Scientist: The surface this nanobody covers on its target, a DUF736 family protein, is mostly beta strand, with adjoining loops and many charged side chains around a few hydrophobic ones.

The target sequence is: MATIGTFTSTESGFTGSIRTLALNVKARIVRVETPSDKGPHFRIYAGSVELGAAWQKRSSESDRDYLSVKLDDPSFPAPIYATLAEVDGEEGLQLIWSRPNRD

The starting binder is: QVQLQESGGGLVQAGGSLRLSCAASGSIAGFLSMTWYRQAPGKQREWVATMFSGGSTNYASSVEGRFTLSRDNAKNTVYLQMNSLKPEDTAVYYCNLLRGGDSYWGQGTQVTVSS

A model of the two together, with the target as the first chain:
């Protein structure tokens, strides 16, 4: 696991940065006012480009809410999955990368 | 299901102080965020300040240094302490809770700052 970004609140949701070897962008996580049952709760933008989406979930282990984040762009070889969550001792929300588990 | 109720608004002279409360009818443990917004007549809703469940906070630049968030976990309540109030702070103040995949809003409390 690795922290690949940090985010703070804005009037439309959250704002922050995403940094990996391939990404170095400012990003906005924007709340969807009336999400569909299966649709995302948030959409993620870098400038005018829609970079991804997020779903609000609750951890059964910690009993705390987090965002399940998916970033996807035609330039990516595969989607990037991450969790946006509060980390004890850190300010704001941390974007934590996890490689998908395949058996 | 959670209901939110704002209170503590009123009429105050410029330079004065008010403390707003956002009380939840049930547990708010583990929430993603609790946020204050405000809306003046004829204007778009404006973000004011946010508290995350672990206690970290951030503020709009227009209120930073004058407004302070705090909470009482036993009462499921978040407070907005507003000091050095200005006429431009006049608005209806709303609290919003993001918890359990849902977004909850209060009905709002009026703050009026006279010069």
């Amino acid at each position: 696991m690795a922290t690949i970004g940090t985010f703070t609140s804005t009037e439309s949701g959250f704002t922050g940065s995403i940094r990996t070897l391939a990404l170095n962008v400012k990003a906005r996580i924007v709340r969807v006012e009336t999400p569909s049952d299966k649709g995302p709760h948030f959409r993620i933008y870098a400038g005018s480009v829609e970079l991804g989406a997020a779903w609000q979930k609750r951890s059964s282990e910690s009993d705390r809410d987090y965002l399940s984040v998916k970033l996807d762009d035609p330039s990516f070889p595969a989607p990037i999955y991450a969790t946006l969550a509060e980390v004890d001792g850190e300010e704001g929300l941390q974007l934590i990368w996890s490689r998908p588990n395949r058996d | 299901q959670v209901q939110l109720q704002e209170s503590g608004g009123g009429l105050v002279q410029a330079g004065g102080s008010l403390r707003l409360s956002c009380a939840a009818s049930g547990s708010i443990a583990g929430f993603l965020s609790m946020t204050w917004y405000r809306q003046a007549p004829g204007k778009q809703r404006e973000w004011v300040a946010t508290m995350f469940s672990g206690g970290s906070t951030n503020y709009a630049s227009s209120v930073e240094g004058r407004f302070t968030l705090s909470r009482d976990n036993a009462k499921n309540t978040v407070y907005l302490q507003m000091n050095s109030l200005k006429p431009e702070d006049t608005a209806v103040y709303y609290c919003n809770l993001l918890r359990g995949g849902d977004s909850y809003w209060g009905q709002g409390t009026q703050v009026t700052v006279s010069s």

Numbering runs sequentially along each chain, with no antibody scheme. How are substitutions judged?

Colleague: Each step modifies the best design so far and is compared with it. All structures and outcomes come from computation, not from experiment.

Scientist: What does Leu32Gly + Asn58Ser do, in the binder's CDR1 and CDR2?

Colleague: It comes out behind in the prediction. Leu32 rests against the target's Gln56, Asp65 and Leu67, while Asn58 only grazes target Thr8 and Ser9. The variant has no reliable pose. Losing leucine's packing is a plausible cause, but the substitutions cannot be separated.

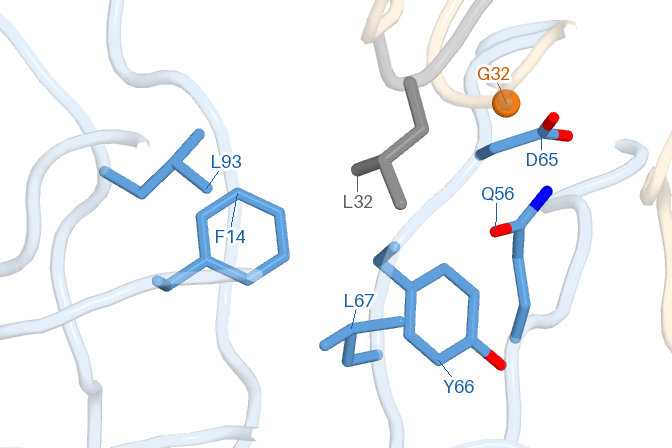
Leu32Gly near target Gln56, Asp65 and Leu67, with the old side chain gray, the new one orange and target residues blue. These views use one predicted model apiece and draw its polar contacts as dashes; only those that persist from model to model count as bonds in the text.

Scientist: And Ser56Asp + Gly101Asp, in CDR2 and CDR3?

Colleague: That pair is less likely to bind, by the model. Ser56 brushes target Glu86, Glu91 and Gly92, and Gly101 brushes target His41, Gln56 and Asp65. Both new carboxylates might meet repulsion from acidic neighbors, though their placement is uncertain.

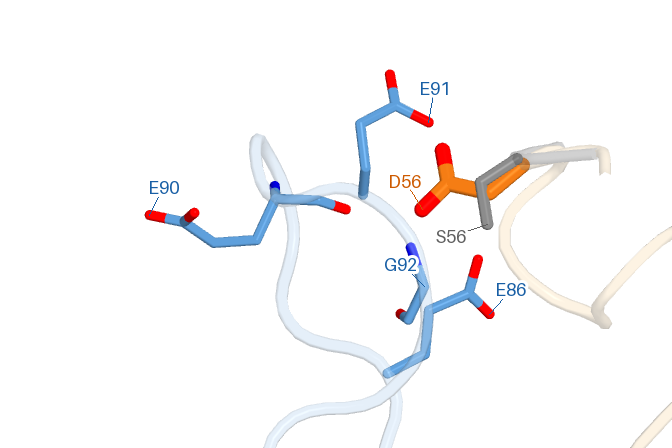
Ser56Asp, laid onto the earlier design's pose, near target Glu86, Glu90 and Glu91.

Scientist: What about Gly55His in CDR2?

Colleague: It comes out about level, so the starting design stays. Glycine has only marginal contact with target Glu86, and no dependable pose shows what histidine does.

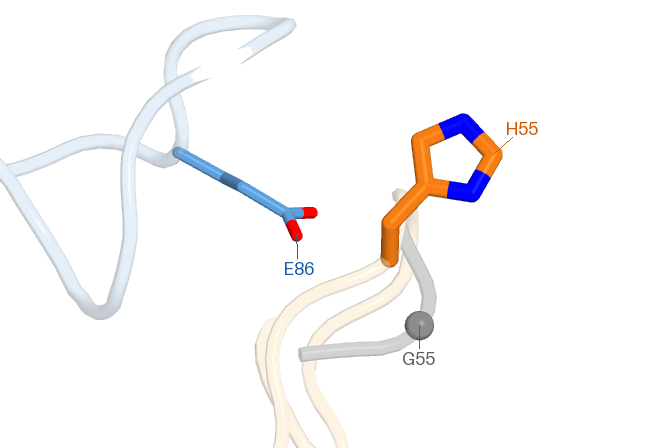
Gly55His beside target Glu86.

Scientist: How does Asn58Glu fare in CDR2?

Colleague: It comes out ahead in the prediction and is carried forward. Where asparagine hardly reaches the target, glutamate packs against target Thr8 and hydrogen-bonds to both the backbone and side chain of target Ser9. Its extra methylene probably brings good acceptors within reach of that strand.

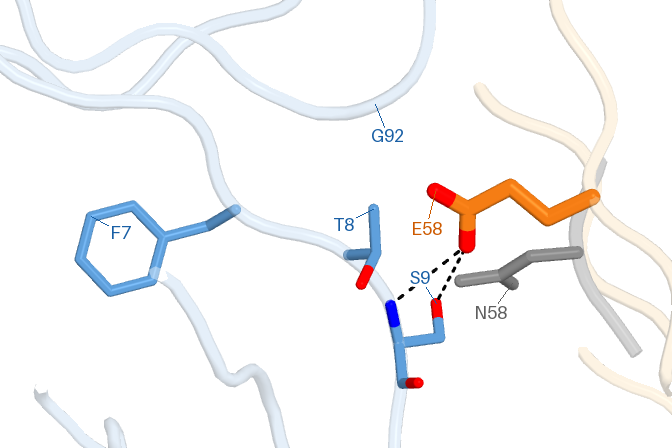
Asn58Glu with target Phe7, Thr8 and Ser9.

Scientist: What happens with Leu32Met in CDR1?

Colleague: By the model, it is far less likely to bind. Leucine's packing against target Gln56, Asp65 and Leu67 gives way to an uncertain pose. Methionine is also hydrophobic, so leucine's branched shape may be what matters.

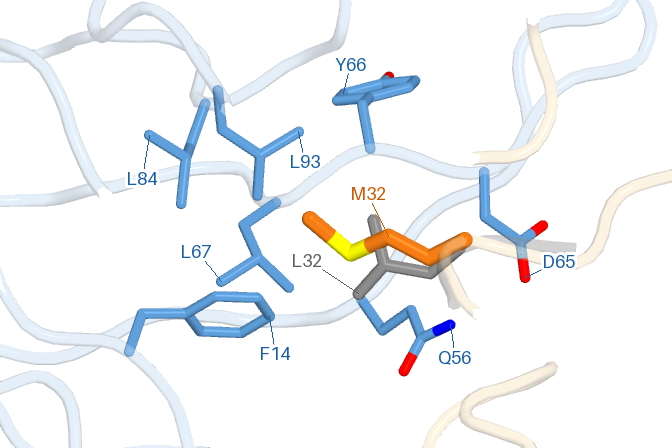
Leu32Met among target Gln56, Asp65, Tyr66 and Leu67.

Scientist: And Gly101Leu in CDR3?

Colleague: It falls far behind in the prediction. Glycine skims target His41 and Gln56, and the variant cannot be placed confidently. Together with the earlier aspartate pair, this suggests little room for a side chain, or a loop that needs glycine's flexibility.

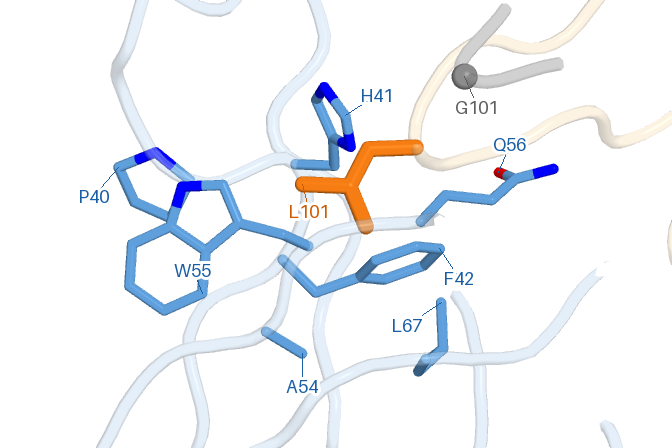
Gly101Leu, laid onto the earlier design's pose, near target His41, Phe42 and Gln56.

Scientist: What does Gly54Lys do in CDR2?

Colleague: It is far more likely to bind, by the model, and joins Glu58 in the best design so far. Lysine keeps glycine's backbone hydrogen bond to target Glu86, lies against target Arg64, Glu86 and Asp88, and forms a salt bridge with that aspartate. These gains apparently outweigh the arginine's nearby positive charge. Binder Ser53 also gains hydrogen bonds to target Arg64 and Glu86, and binder Leu32 reaches target Leu93.

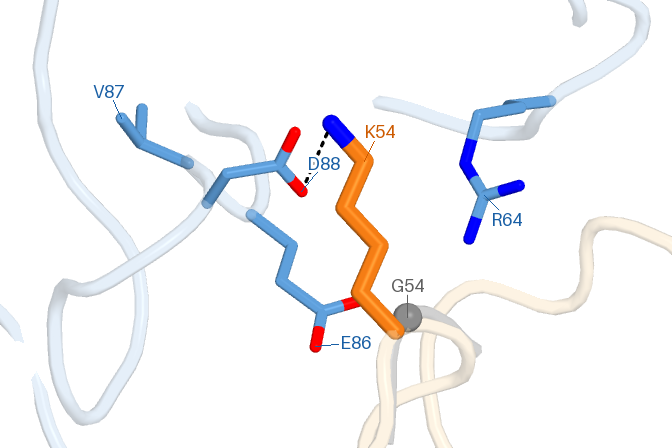
Gly54Lys with target Arg64, Glu86 and Asp88.

Scientist: And Phe52Tyr, in the same loop?

Colleague: The prediction is essentially unchanged, so phenylalanine stays. Both rings sit against target Glu86, Gly92 and Leu93. Tyrosine adds a hydrogen bond to target Ser9, which binder Thr50 now also packs against. That bond may only repay the cost of stripping water from the hydroxyl.

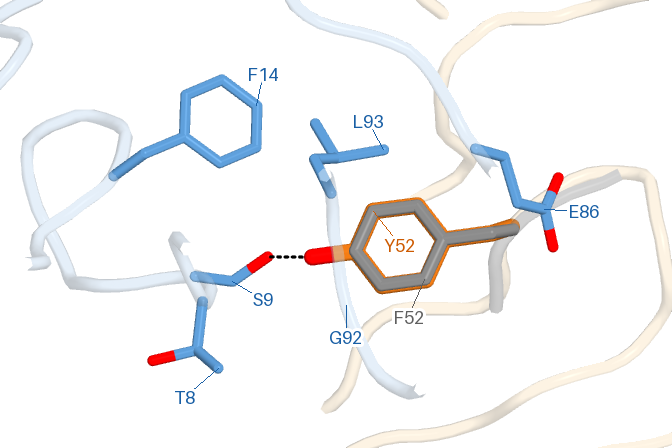
Phe52Tyr with target Ser9, Glu86, Gly92 and Leu93.

Scientist: What of Arg99His + Asp102Thr in CDR3?

Colleague: The pair comes out ahead in the prediction, and both are kept. Arg99 sits near the like charge of target Arg58, whereas histidine hydrogen-bonds to it. Thr102 preserves aspartate's backbone hydrogen bond to target Gln56. Relief of repulsion is a reasonable guess, but neither substitution is tested alone.

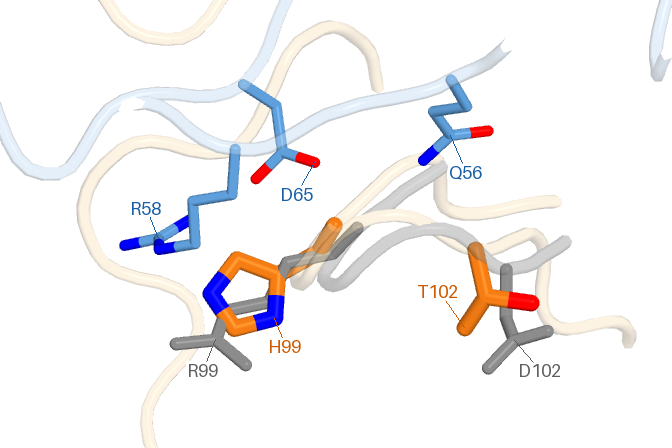
Arg99His + Asp102Thr with target Gln56, Arg58 and Asp65.

Scientist: How about Gly30Val in CDR1?

Colleague: The model makes it far less likely to bind. Glycine forms a backbone-to-backbone hydrogen bond with target Asp65, and valine yields no trustworthy pose. A side chain may obstruct that close approach.

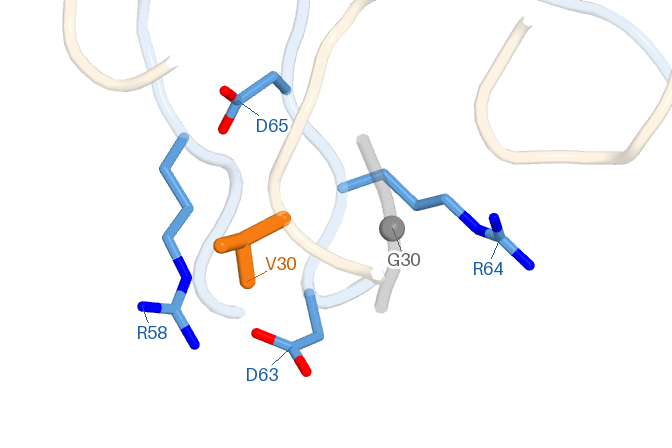
Gly30Val near target Arg58, Arg64 and Asp65.

Scientist: And Thr50Ser in CDR2?

Colleague: It is roughly a tie, and threonine remains. Either residue hydrogen-bonds to target Ser9, so threonine's methyl group seems to add little.

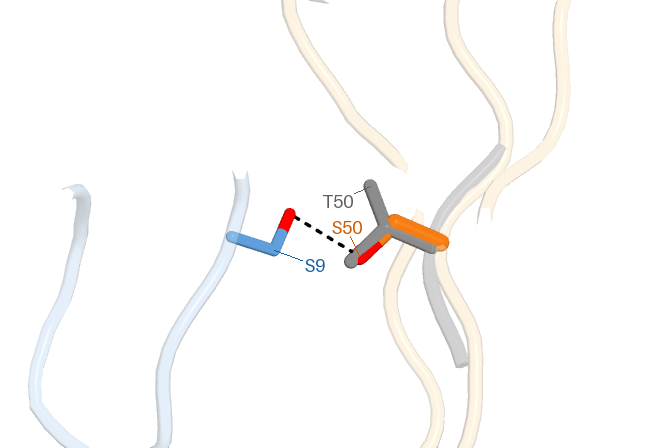
Thr50Ser beside target Ser9.

Scientist: What does Leu98Trp do in CDR3?

Colleague: It lands far behind in the prediction. Leucine leans on target Gln56, while tryptophan contacts target Arg31 and Phe42 instead. Binder His99 gains a hydrogen bond to target Asp65, but binder Gly101 and Thr102 lose their backbone bonds to target Asp65 and Gln56, respectively. The bulky ring seems to displace the loop.

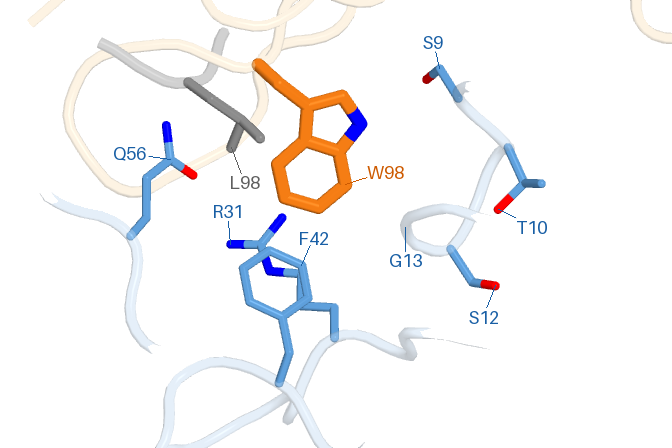
Leu98Trp with target Arg31, Phe42 and Gln56.

Scientist: And Leu98Phe?

Colleague: It is less likely to bind, by the model. Phenylalanine keeps the contact with target Gln56 and adds target Asp65, Tyr66 and Leu67. Binder His99 gains packing against target Arg58, and binder Ser103 a hydrogen bond to target Gln56. However, binder Leu32 loses target Leu67, and binder Ser53 its bond to target Arg64. The ring may win contacts at the expense of more useful ones.

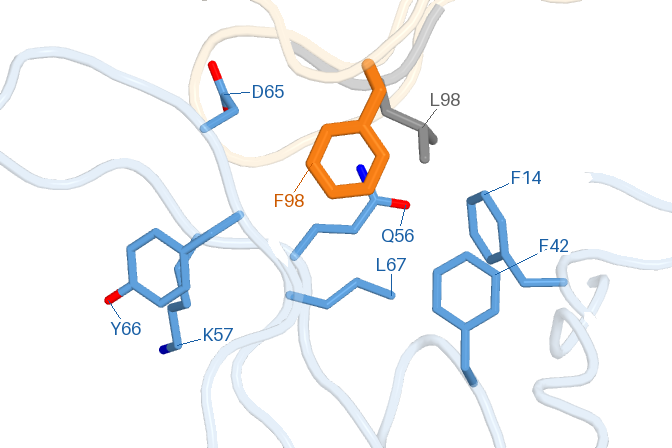
Leu98Phe with target Gln56, Asp65, Tyr66 and Leu67.

Scientist: What happens with Phe31Trp + Leu32Trp in CDR1?

Colleague: The prediction puts it far behind. Phe31 only grazes target Arg58 and Asp65, but Leu32 now nestles among target Asp65, Tyr66, Leu67 and Leu93. Crowding there is plausible, though with two changes and no reliable pose the cause stays open.

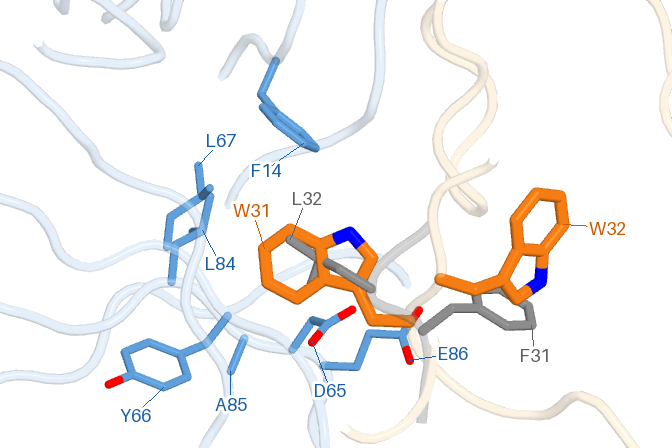
Phe31Trp + Leu32Trp near target Asp65, Tyr66 and Leu67.

Scientist: How does Gly30Gln fare in that loop?

Colleague: It is far less likely to bind, by the model. Glycine's backbone bond to target Asp65 disappears, leaving glutamine in glancing contact with that region. Binder Ala29 and Ser53 also lose their hydrogen bonds to target Arg58 and Arg64, respectively. As with valine, a side chain appears to disturb the backbone fit.

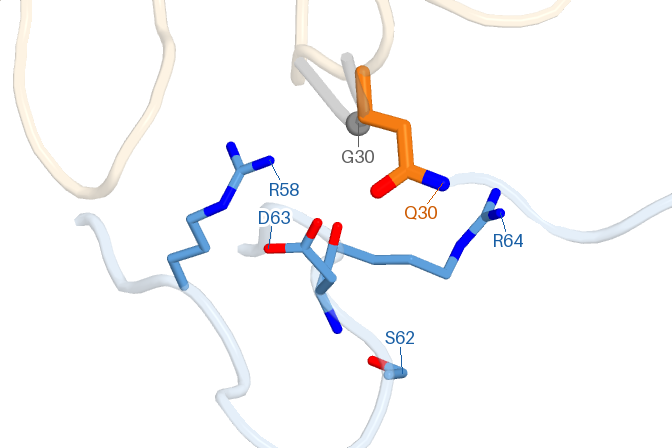
Gly30Gln near target Arg58, Ser62, Asp63 and Arg64.

Scientist: And Glu58Ser + Leu98Gly, in CDR2 and CDR3?

Colleague: That pair comes out far behind in the prediction. Serine gives up glutamate's packing against target Thr8 and bonds to target Ser9, and glycine scarcely reaches target Gln56. Elsewhere, binder Leu32 picks up that glutamine and binder Ser56 bonds to the backbone of target Gly92, while target Arg31 loses both its bond to binder Tyr37 and its like-charge contact with binder Arg45. Either shortened side chain could be responsible.

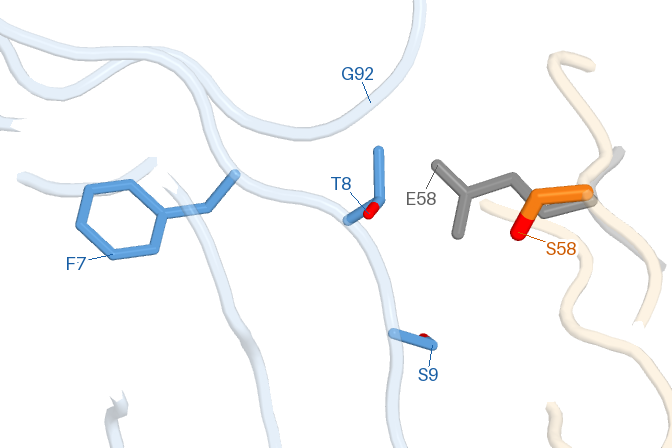
Glu58Ser with target Phe7, Thr8 and Ser9.

Scientist: What about Thr102Pro in CDR3?

Colleague: Binding is far less likely, by the model. Threonine's backbone bonds to target Gln56, whereas proline makes no lasting contact. Binder Gly101 loses its bond to target Asp65, and binder Leu98 shifts from target Gln56 to Phe42. Proline lacks an amide hydrogen and restricts the backbone, and either could upset this loop.

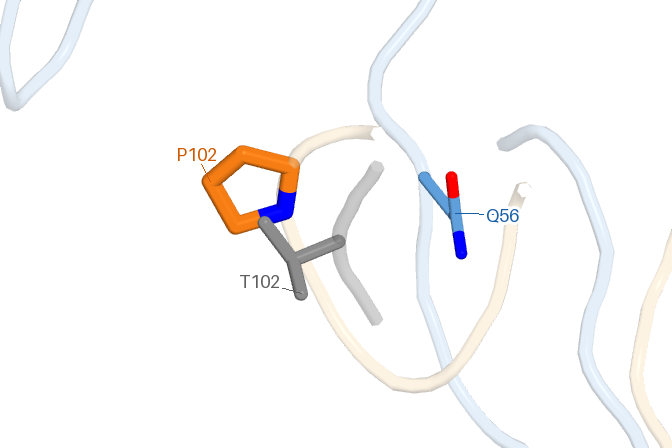
Thr102Pro beside target Gln56.

Scientist: And Ser53Arg in CDR2?

Colleague: It trails far behind in the prediction. Arginine keeps the backbone bond to target Glu86 and adds a salt bridge there. But serine's hydrogen bond to target Arg64 becomes contact between like charges, and binder Lys54 no longer packs against that residue. Those costs seem to exceed the gain.

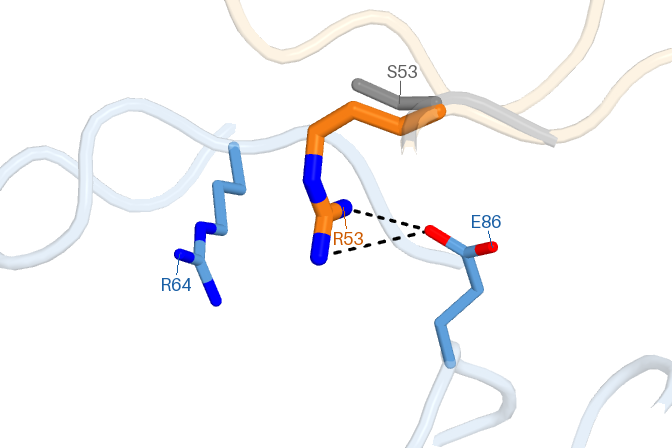
Ser53Arg with target Arg64 and Glu86.

Scientist: What does Ser33Arg do in CDR1?

Colleague: By the model, it is far less likely to bind. Serine lightly touches target Phe14, and the variant's pose is uncertain. A long, charged side chain may fit poorly beside that hydrophobic ring.

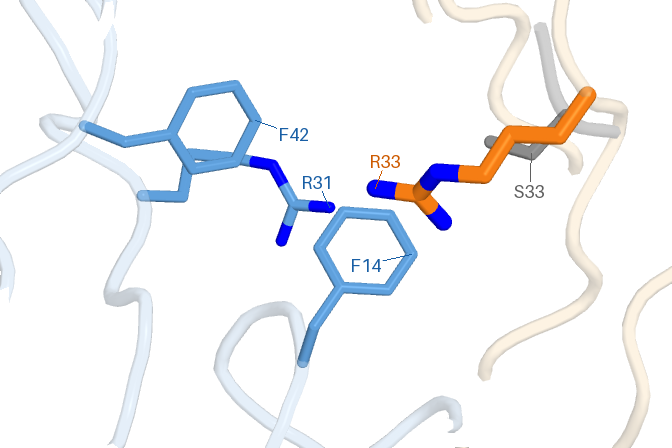
Ser33Arg, laid onto the earlier design's pose, near target Phe14, Arg31 and Phe42.

Scientist: Which design is best overall?

Colleague: The one carrying Gly54Lys + Asn58Glu + Arg99His + Asp102Thr. It comes out far ahead of the start in the prediction, with a confidently modelled interface.

Its sequence is: QVQLQESGGGLVQAGGSLRLSCAASGSIAGFLSMTWYRQAPGKQREWVATMFSKGSTEYASSVEGRFTLSRDNAKNTVYLQMNSLKPEDTAVYYCNLLHGGTSYWGQGTQVTVSS

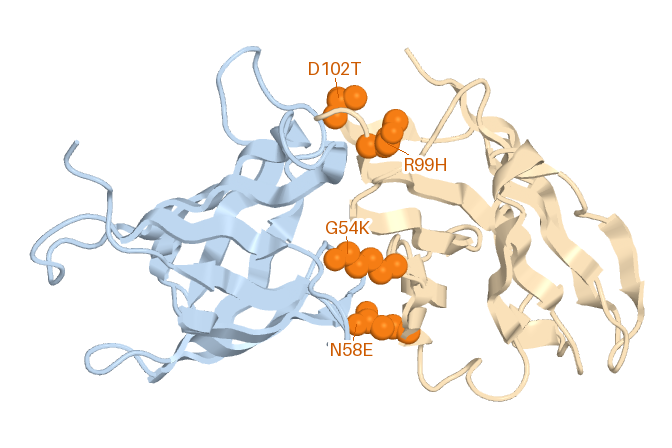
The whole final complex, with the target pale blue, the binder pale orange and side chains that differ from the start as orange spheres.

Scientist: So what does this target want from a binder?

Colleague: In the binder's CDR2, the predictions favor long polar side chains that reach specific partners: Lys54 for target Asp88 and Glu58 for target Ser9. They also favor a small hydroxyl at binder position 53, and accept serine or threonine at 50 and phenylalanine or tyrosine at 52. Framework Tyr37, Arg45 and Trp47 contribute contacts too, but are untested.

In CDR1 and CDR3, they favor preserving backbone hydrogen bonds to target Gln56, Arg58 and Asp65, with glycine at binder positions 30 and 101, leucine at 32 and 98, and His99 together with Thr102. They disfavor side chains on those glycines, aromatic rings at 98, even methionine at 32, proline at 102, and arginine at 33 or 53. Above all, they favor new contacts that leave the existing hydrogen bonds intact.